The target is epoxyqueuosine reductase QueH from Bacillota, with this sequence: MEGPERILLHTCCGPCAVHPHRALVEEGFRVTAFFYNPNIQPSREHRRRLDALRDFAGRVGLEVVTGGDYRPEEHLRATLDIHGDRARRCRACYDLRLGAAAEEASRRGFPAFTTTLLVSPYQLHDEVRRAGEAAAARTGGRVAFLYRDFRPGWKEGVAASREMGLYRQPYCGCLWSEVERYERPRS

The starting design is a 66-residue minibinder: NKSEEEMEEIYELIDRVYDMRLKIEEEKKKPKGEDSEEKLKELKEELEEMLEELYRLIIRVFRERQ

Predicted structure:
Amino acid sequence: MEGPERILLHTCCGPCAVHPHRALVEEGFRVTAFFYNPNIQPSREHRRRLDALRDFAGRVGLEVVTGGDYRPEEHLRATLDIHGDRARRCRACYDLRLGAAAEEASRRGFPAFTTTLLVSPYQLHDEVRRAGEAAAARTGGRVAFLYRDFRPGWKEGVAASREMGLYRQPYCGCLWSEVERYERPRS
Amino acid sequence: NKSEEEMEEIYELIDRVYDMRLKIEEEKKKPKGEDSEEKLKELKEELEEMLEELYRLIIRVFRERQ
Repeated sequence: MEGPERILLHTCCGPCAVHPHRALVEEGFRVTAFFYNPNIQPSREHRRRLDALRDFAGRVGLEVVTGGDYRPEEHLRATLDIHGDRARRCRACYDLRLGAAAEEASRRGFPAFTTTLLVSPYQLHDEVRRAGEAAAARTGGRVAFLYRDFRPGWKEGVAASREMGLYRQPYCGCLWSEVERYERPRS
Repeated sequence: NKSEEEMEEIYELIDRVYDMRLKIEEEKKKPKGEDSEEKLKELKEELEEMLEELYRLIIRVFRERQ
């Protein structure tokens, strides 16, 4: 036996990893975080969110790997023509990120992957699941997408991330969501 | 190469947009008043102009490079 089953966890940020990591470890998995988020723009914001993930990871013994060089043009290209339609934009973004997670899991010999996107009540949960399942299918069965509804742990994860002092922002990090955040009427 | 230089222009403008949003966030921390509200309006208008410029640049680089 080589020890507990490995899983690659696509991670969007440090705070969003708190509960999913804990839940997966409690299920008996050995977790590796995969940070691949070309949607996070600009480079300074991307680095700050990666640093927050590494801070969390250091506290809990979580291995972090990345998807190579930062290439925000991949997200810009995928969303340029549909950026005003939030649902279509986010679906394209999920496909981009979870497609990369499935390929990375396959390349590294992971039998399965999942994502911290499934913890947020503000994401299009069913579209995240669809994108993960589609990405896994494209591997021809080499990698499974492990669906978990992490949303029940959202508030606990937020509270823990605040106690740790992890960097948080009220938008997903993409240019288009940043624009929408600051164009809204005062709440 | 030329494609690389054009992408760098996009990155620089995205970074300037981010700086403008930081300026807006700092102005929001100031005590509310007529001067602060007028300054915020000016910053937001400037940001909108920058976003229009950014969109045109992305279109030029990705689709109108001929």

The binder lays two helices across the site. Helix 1 runs past the target's P72 and E73, then P42, R44 and E45, and on to E178 and Y182. Helix 2 covers a largely hydrophobic patch made of the target's L76, L80, L175, W176 and V179. Every structure and every outcome we will discuss is computed, not measured. Each round edits the best design so far, which we call the reference, and all edited positions belong to the binder.

We begin with D15→E and E48→F. D15 makes a salt bridge and a backbone hydrogen bond with target R44, while E48 has no lasting contact. The pair ranks lower than the reference. E15 keeps both links and reaches target P42, and F48 rests against target Y182 and E183, so the contacts do not explain the drop.

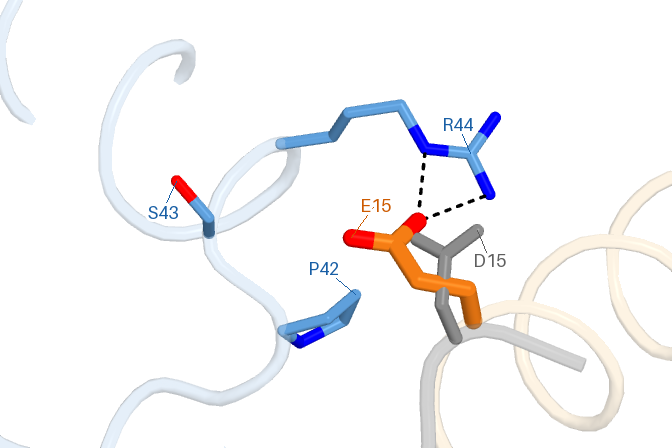
D15→E beside target P42, S43 and R44, with the old side chain gray, the new one orange and the target's residues blue. These views use one predicted model apiece and draw its polar contacts as dashes; the discussion ignores those that don't recur across predictions.

Round 2 combines Y18→F and E25→I. Y18 lies against target P42, R44 and E45 and hydrogen-bonds to that glutamate; E25 leans on target Y182. The result is a poorer predicted binder, which cannot be placed reliably on the target. Phenylalanine lacks the hydroxyl for that hydrogen bond, a plausible cost, though E25→I may contribute too.

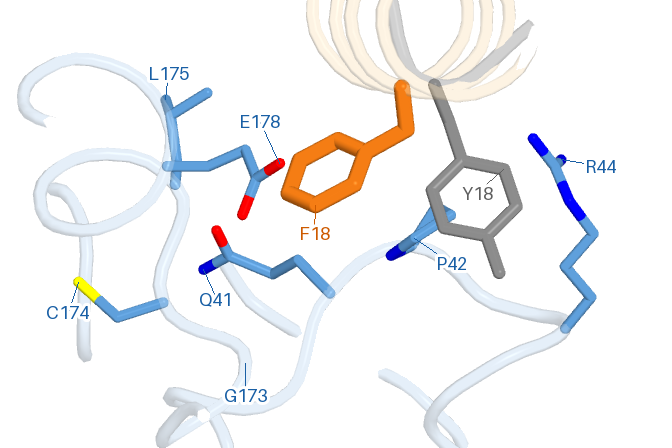
Y18→F among target residues including P42, R44, L175 and E178.

Round 3 makes M7→N and I10→Y. M7 rests on target E73, and I10 only grazes target L76. These edits are predicted to weaken binding greatly, and the binder's placement becomes uncertain. Asparagine may offer too little nonpolar surface, or tyrosine may be too bulky; we cannot separate the two.

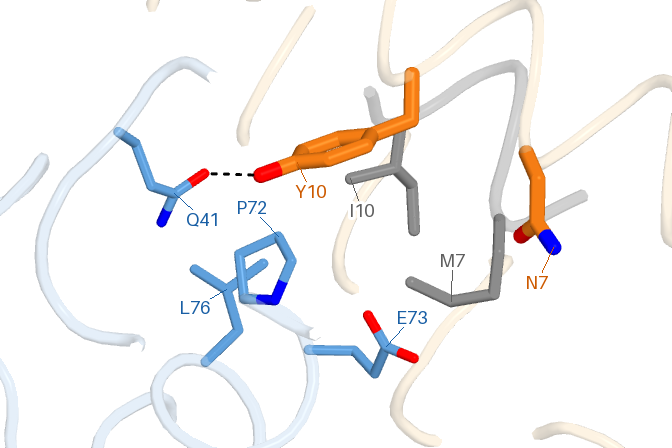
M7→N and I10→Y near target Q41, P72, E73 and L76.

Round 4 takes E48→F alone, replacing a glutamate that has no regular partner on the target. It ranks lower. The ring meets target E183, perhaps a poor neighbor for a hydrophobic group. This edit could therefore account for the first round's drop without D15→E.

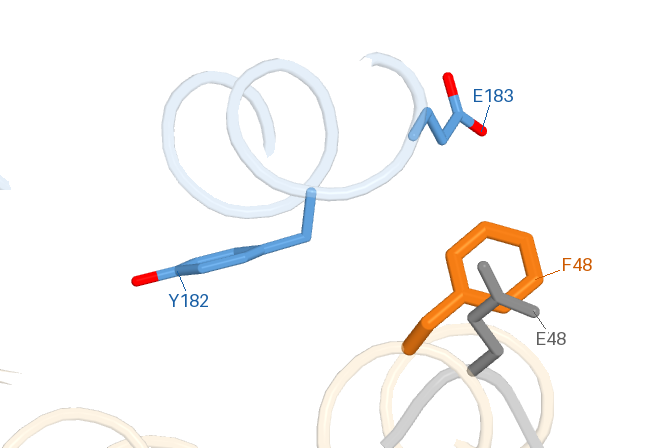
E48→F next to target Y182 and E183.

Round 5 pairs Y11→F with L47→F. Y11 sits on target P72 and hydrogen-bonds to target E73, while L47 makes no consistent contact. This design is a better predicted binder and becomes the reference, carrying both edits forward. F11 nestles against target P72, E73 and L76, and F47 reaches target E183. The added packing may outweigh the lost hydrogen bond and a new approach of binder E48 to the like-charged E183, but neither edit can claim the credit alone.

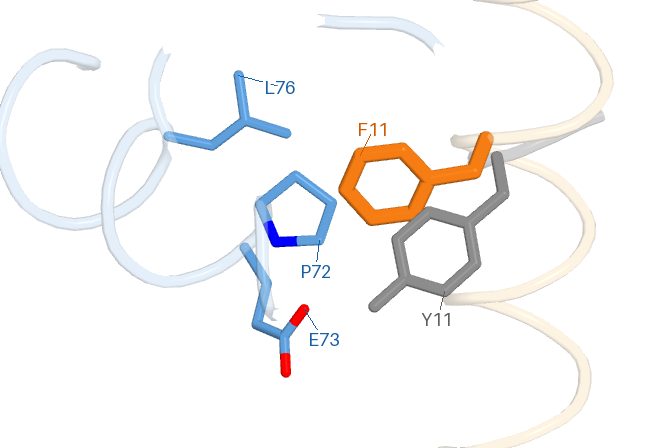
Y11→F against target P72, E73 and L76.

In round 6 comes L54→G, at a leucine that meets target L175. The design ranks far lower. Glycine loses that contact, and binder R21 and E25 come away from target Y182 as F47 and E48 move onto it. Removing the side chain probably leaves a hole in the hydrophobic interface, and glycine also tends to destabilize helices.

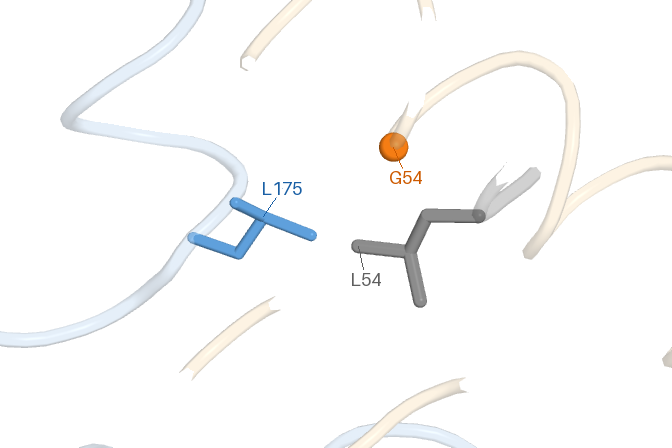
L54→G opposite target L175.

Round 7 tries I14→N, where the isoleucine lies on target P42. Binding is predicted to weaken sharply. N14 merely brushes target Q41 and P42, the binder shifts, and its M7 and F11 lose target E73. A polar amide seems a poor substitute for a hydrocarbon against the proline ring.

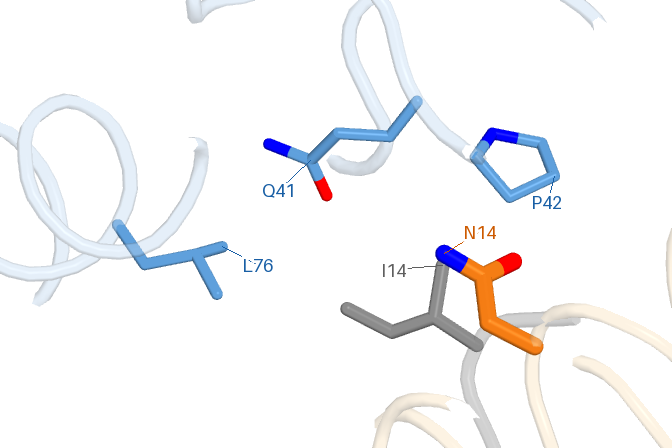
I14→N near target Q41, P42 and L76.

The edit in round 8 is I58→M. In the reference, I58 touches target L76 and L80. The change is predicted to strengthen binding, so M58 joins F11 and F47 in the new reference. Methionine keeps both leucines and also reaches target W176, while binder I14 takes over from F11 against L76. A longer, flexible, unbranched side chain likely fits this hydrophobic patch more fully.

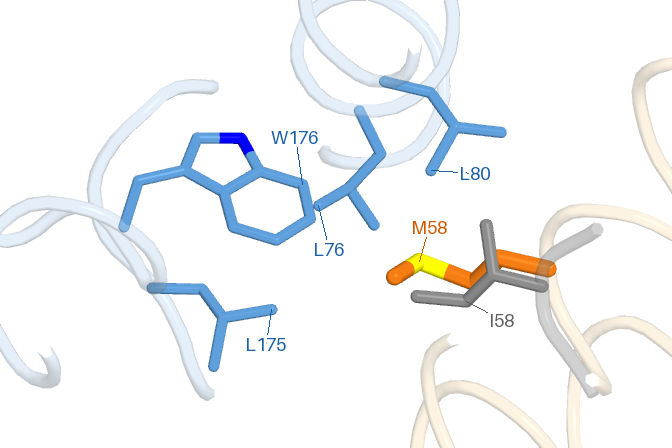
I58→M among target L76, L80, L175 and W176.

Round 9 combines I14→N and D15→E. I14 now touches target P42 and L76, and D15 touches P42 and forms its salt bridge with target R44. We get a much poorer predicted binder. E15 keeps the bridge and adds a hydrogen bond to the backbone of target S43, but N14 loses L76 and the binder moves. Given round 7, the asparagine is the likelier cause.

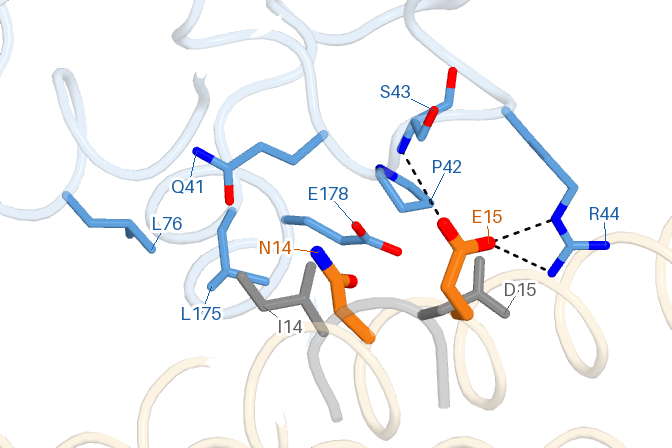
I14→N and D15→E with target residues including P42, S43, R44 and L76.

For round 10 we have L22→E and E48→F. L22 has no persistent target contact, and E48 lies near the negative charge of target E183. The combination ranks lower. E22 finds no partner, F48 settles on target Y182 and E183, and binder I14 loses target P42 and L76. Removing a likely charge repulsion is apparently not enough to offset the other changes.

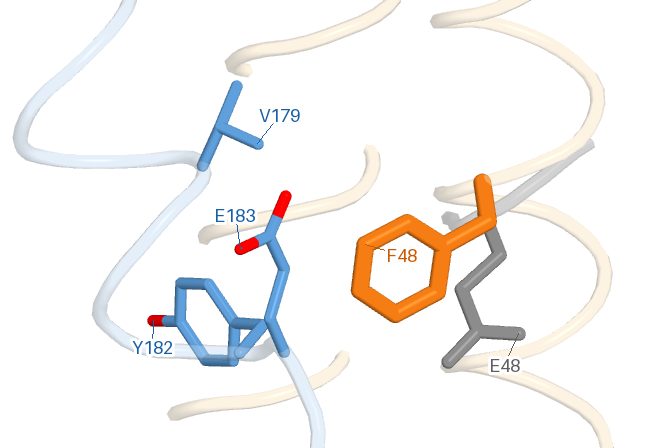
E48→F beside target V179, Y182 and E183.

Round 11 isolates L22→E, again replacing a leucine that stays clear of the target. It is predicted to weaken binding severely, so F48 may have softened the loss in round 10. E22 hardly reaches target R44, binder Y18 loses that arginine, and binder R21 approaches the like-charged target R181. The leucine may help hold helix 1 in position, although its own contacts offer no explanation.

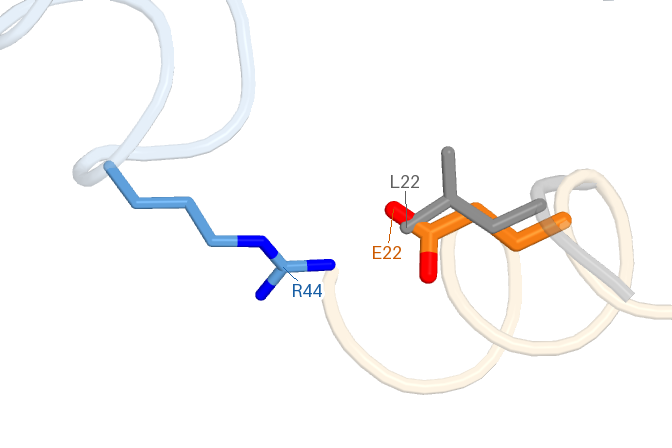
L22→E near target R44.

Round 12 applies I14→N alone to the current reference, where I14 spans target P42 and L76. This is a far poorer predicted binder. N14 keeps only P42, the binder is displaced, and its M7 and F11 leave target E73. The pattern suggests that I14 anchors this end of helix 1.

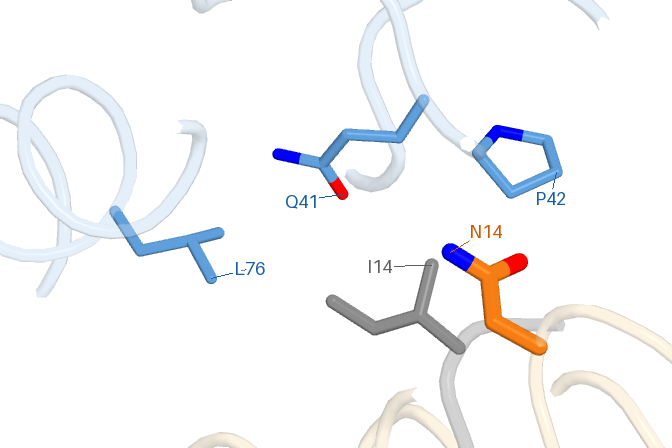
I14→N with target Q41, P42 and L76.

Round 13 makes E52→D, at a position with no sustained target contact. The design ranks about level with the reference, which stays. D52 finds no partner either, and shortening an uninvolved side chain while keeping its charge presumably matters little.

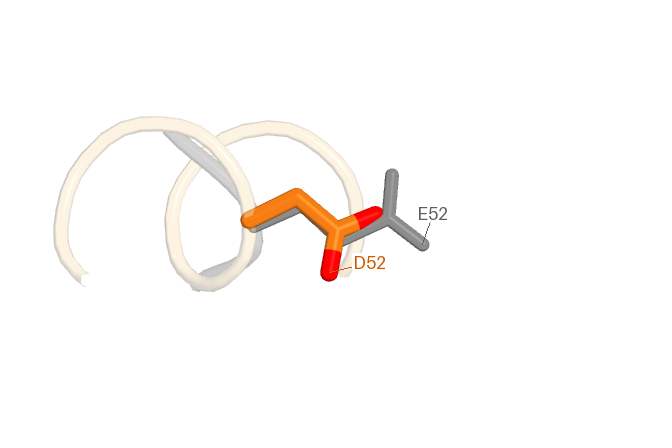
E52→D, with no target residue close enough to be drawn.

In round 14, Y55→I replaces a tyrosine that rests on target L80. Predicted binding is essentially unchanged, and the reference keeps its tyrosine. I55 touches target W176 instead, while binder F11 loses target E73. One hydrophobic contact seems able to stand in for another at position 55.

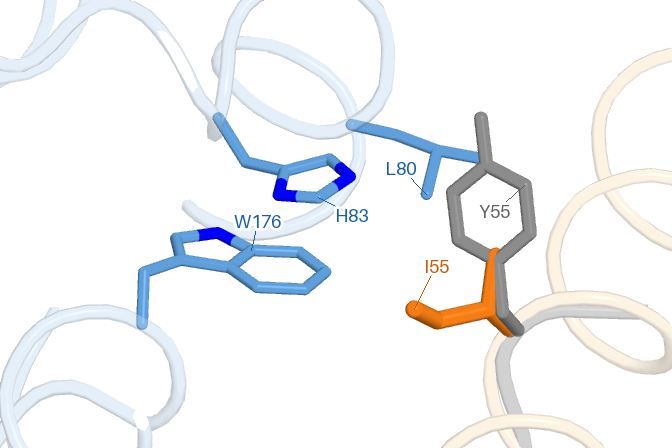
Y55→I near target L80, H83 and W176.

Round 15 is R21→K. The arginine hydrogen-bonds to target Y171, lies against target E178 and Y182, and forms a salt bridge with E178. The lysine version ranks lower. K21 retains all those contacts, so they leave the result unexplained, though binder F47 trades target E183 for Y182. Arginine's broad, flat guanidinium group may make the same interactions with better geometry.

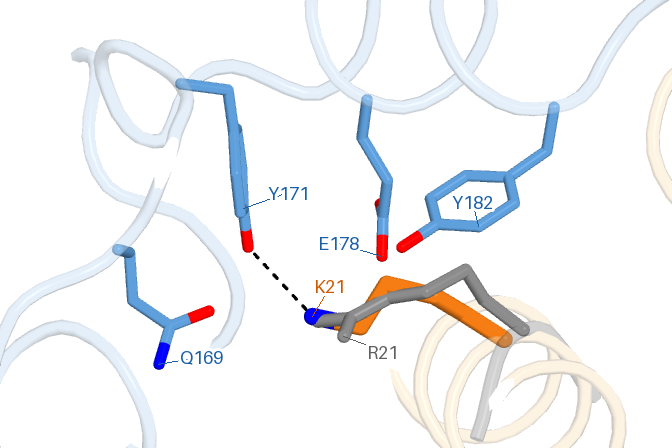
R21→K among target Q169, Y171, E178 and Y182.

Round 16 joins I14→N with E45→K. I14 touches target P42 and L76, whereas the binder's E45 has no stable contact. Together they are predicted to weaken binding markedly. N14 meets target P42 and L175 but loses L76, the binder shifts again, and K45 gains no partner. The asparagine alone produces a similar drop, so we learn little about the lysine.

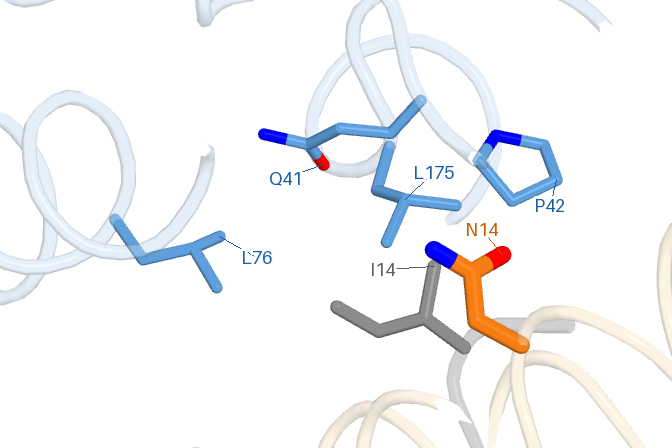
I14→N beside target Q41, P42, L76 and L175.

The best design overall is the reference from round 8, carrying Y11→F, L47→F and I58→M. It is a far better predicted binder than the start, and its interface is modelled with confidence.

Its sequence is: NKSEEEMEEIFELIDRVYDMRLKIEEEKKKPKGEDSEEKLKELKEEFEEMLEELYRLMIRVFRERQ

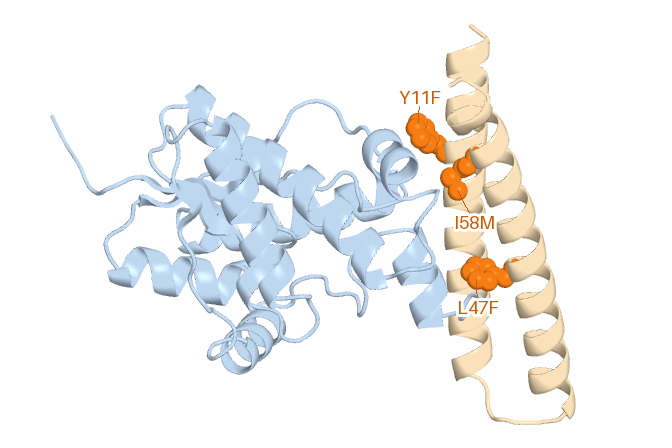
The whole final complex, with the target pale blue, the binder pale orange and the side chains that differ from the start as orange spheres.

So what does this target want? The predictions favor a hydrophobic center, with binder I14 against target P42 and L76, L54 against target L175, and the flexible M58 reaching target L76, L80 and W176. Binder L51, I59 and F62 extend that surface, though they go untested, and position 55 accepts tyrosine or isoleucine. Phenylalanines at 11 and 47 are favored as a pair.

Around this center, the modelled interface relies on matched polar groups. Binder D15 and D19 pair with target R44, Y18 hydrogen-bonds to target E45, and R63 pairs with target D81. At position 21, facing target Y171, E178 and Y182, the predictions prefer arginine to lysine.

They argue most strongly against asparagine at 14, glycine at 54, glutamate at 22 and the combination of M7→N with I10→Y. They also disfavor phenylalanine at 48 and the combination of Y18→F with E25→I. An extra contact need not improve a design, and a residue with none, like L22, can still be worth keeping.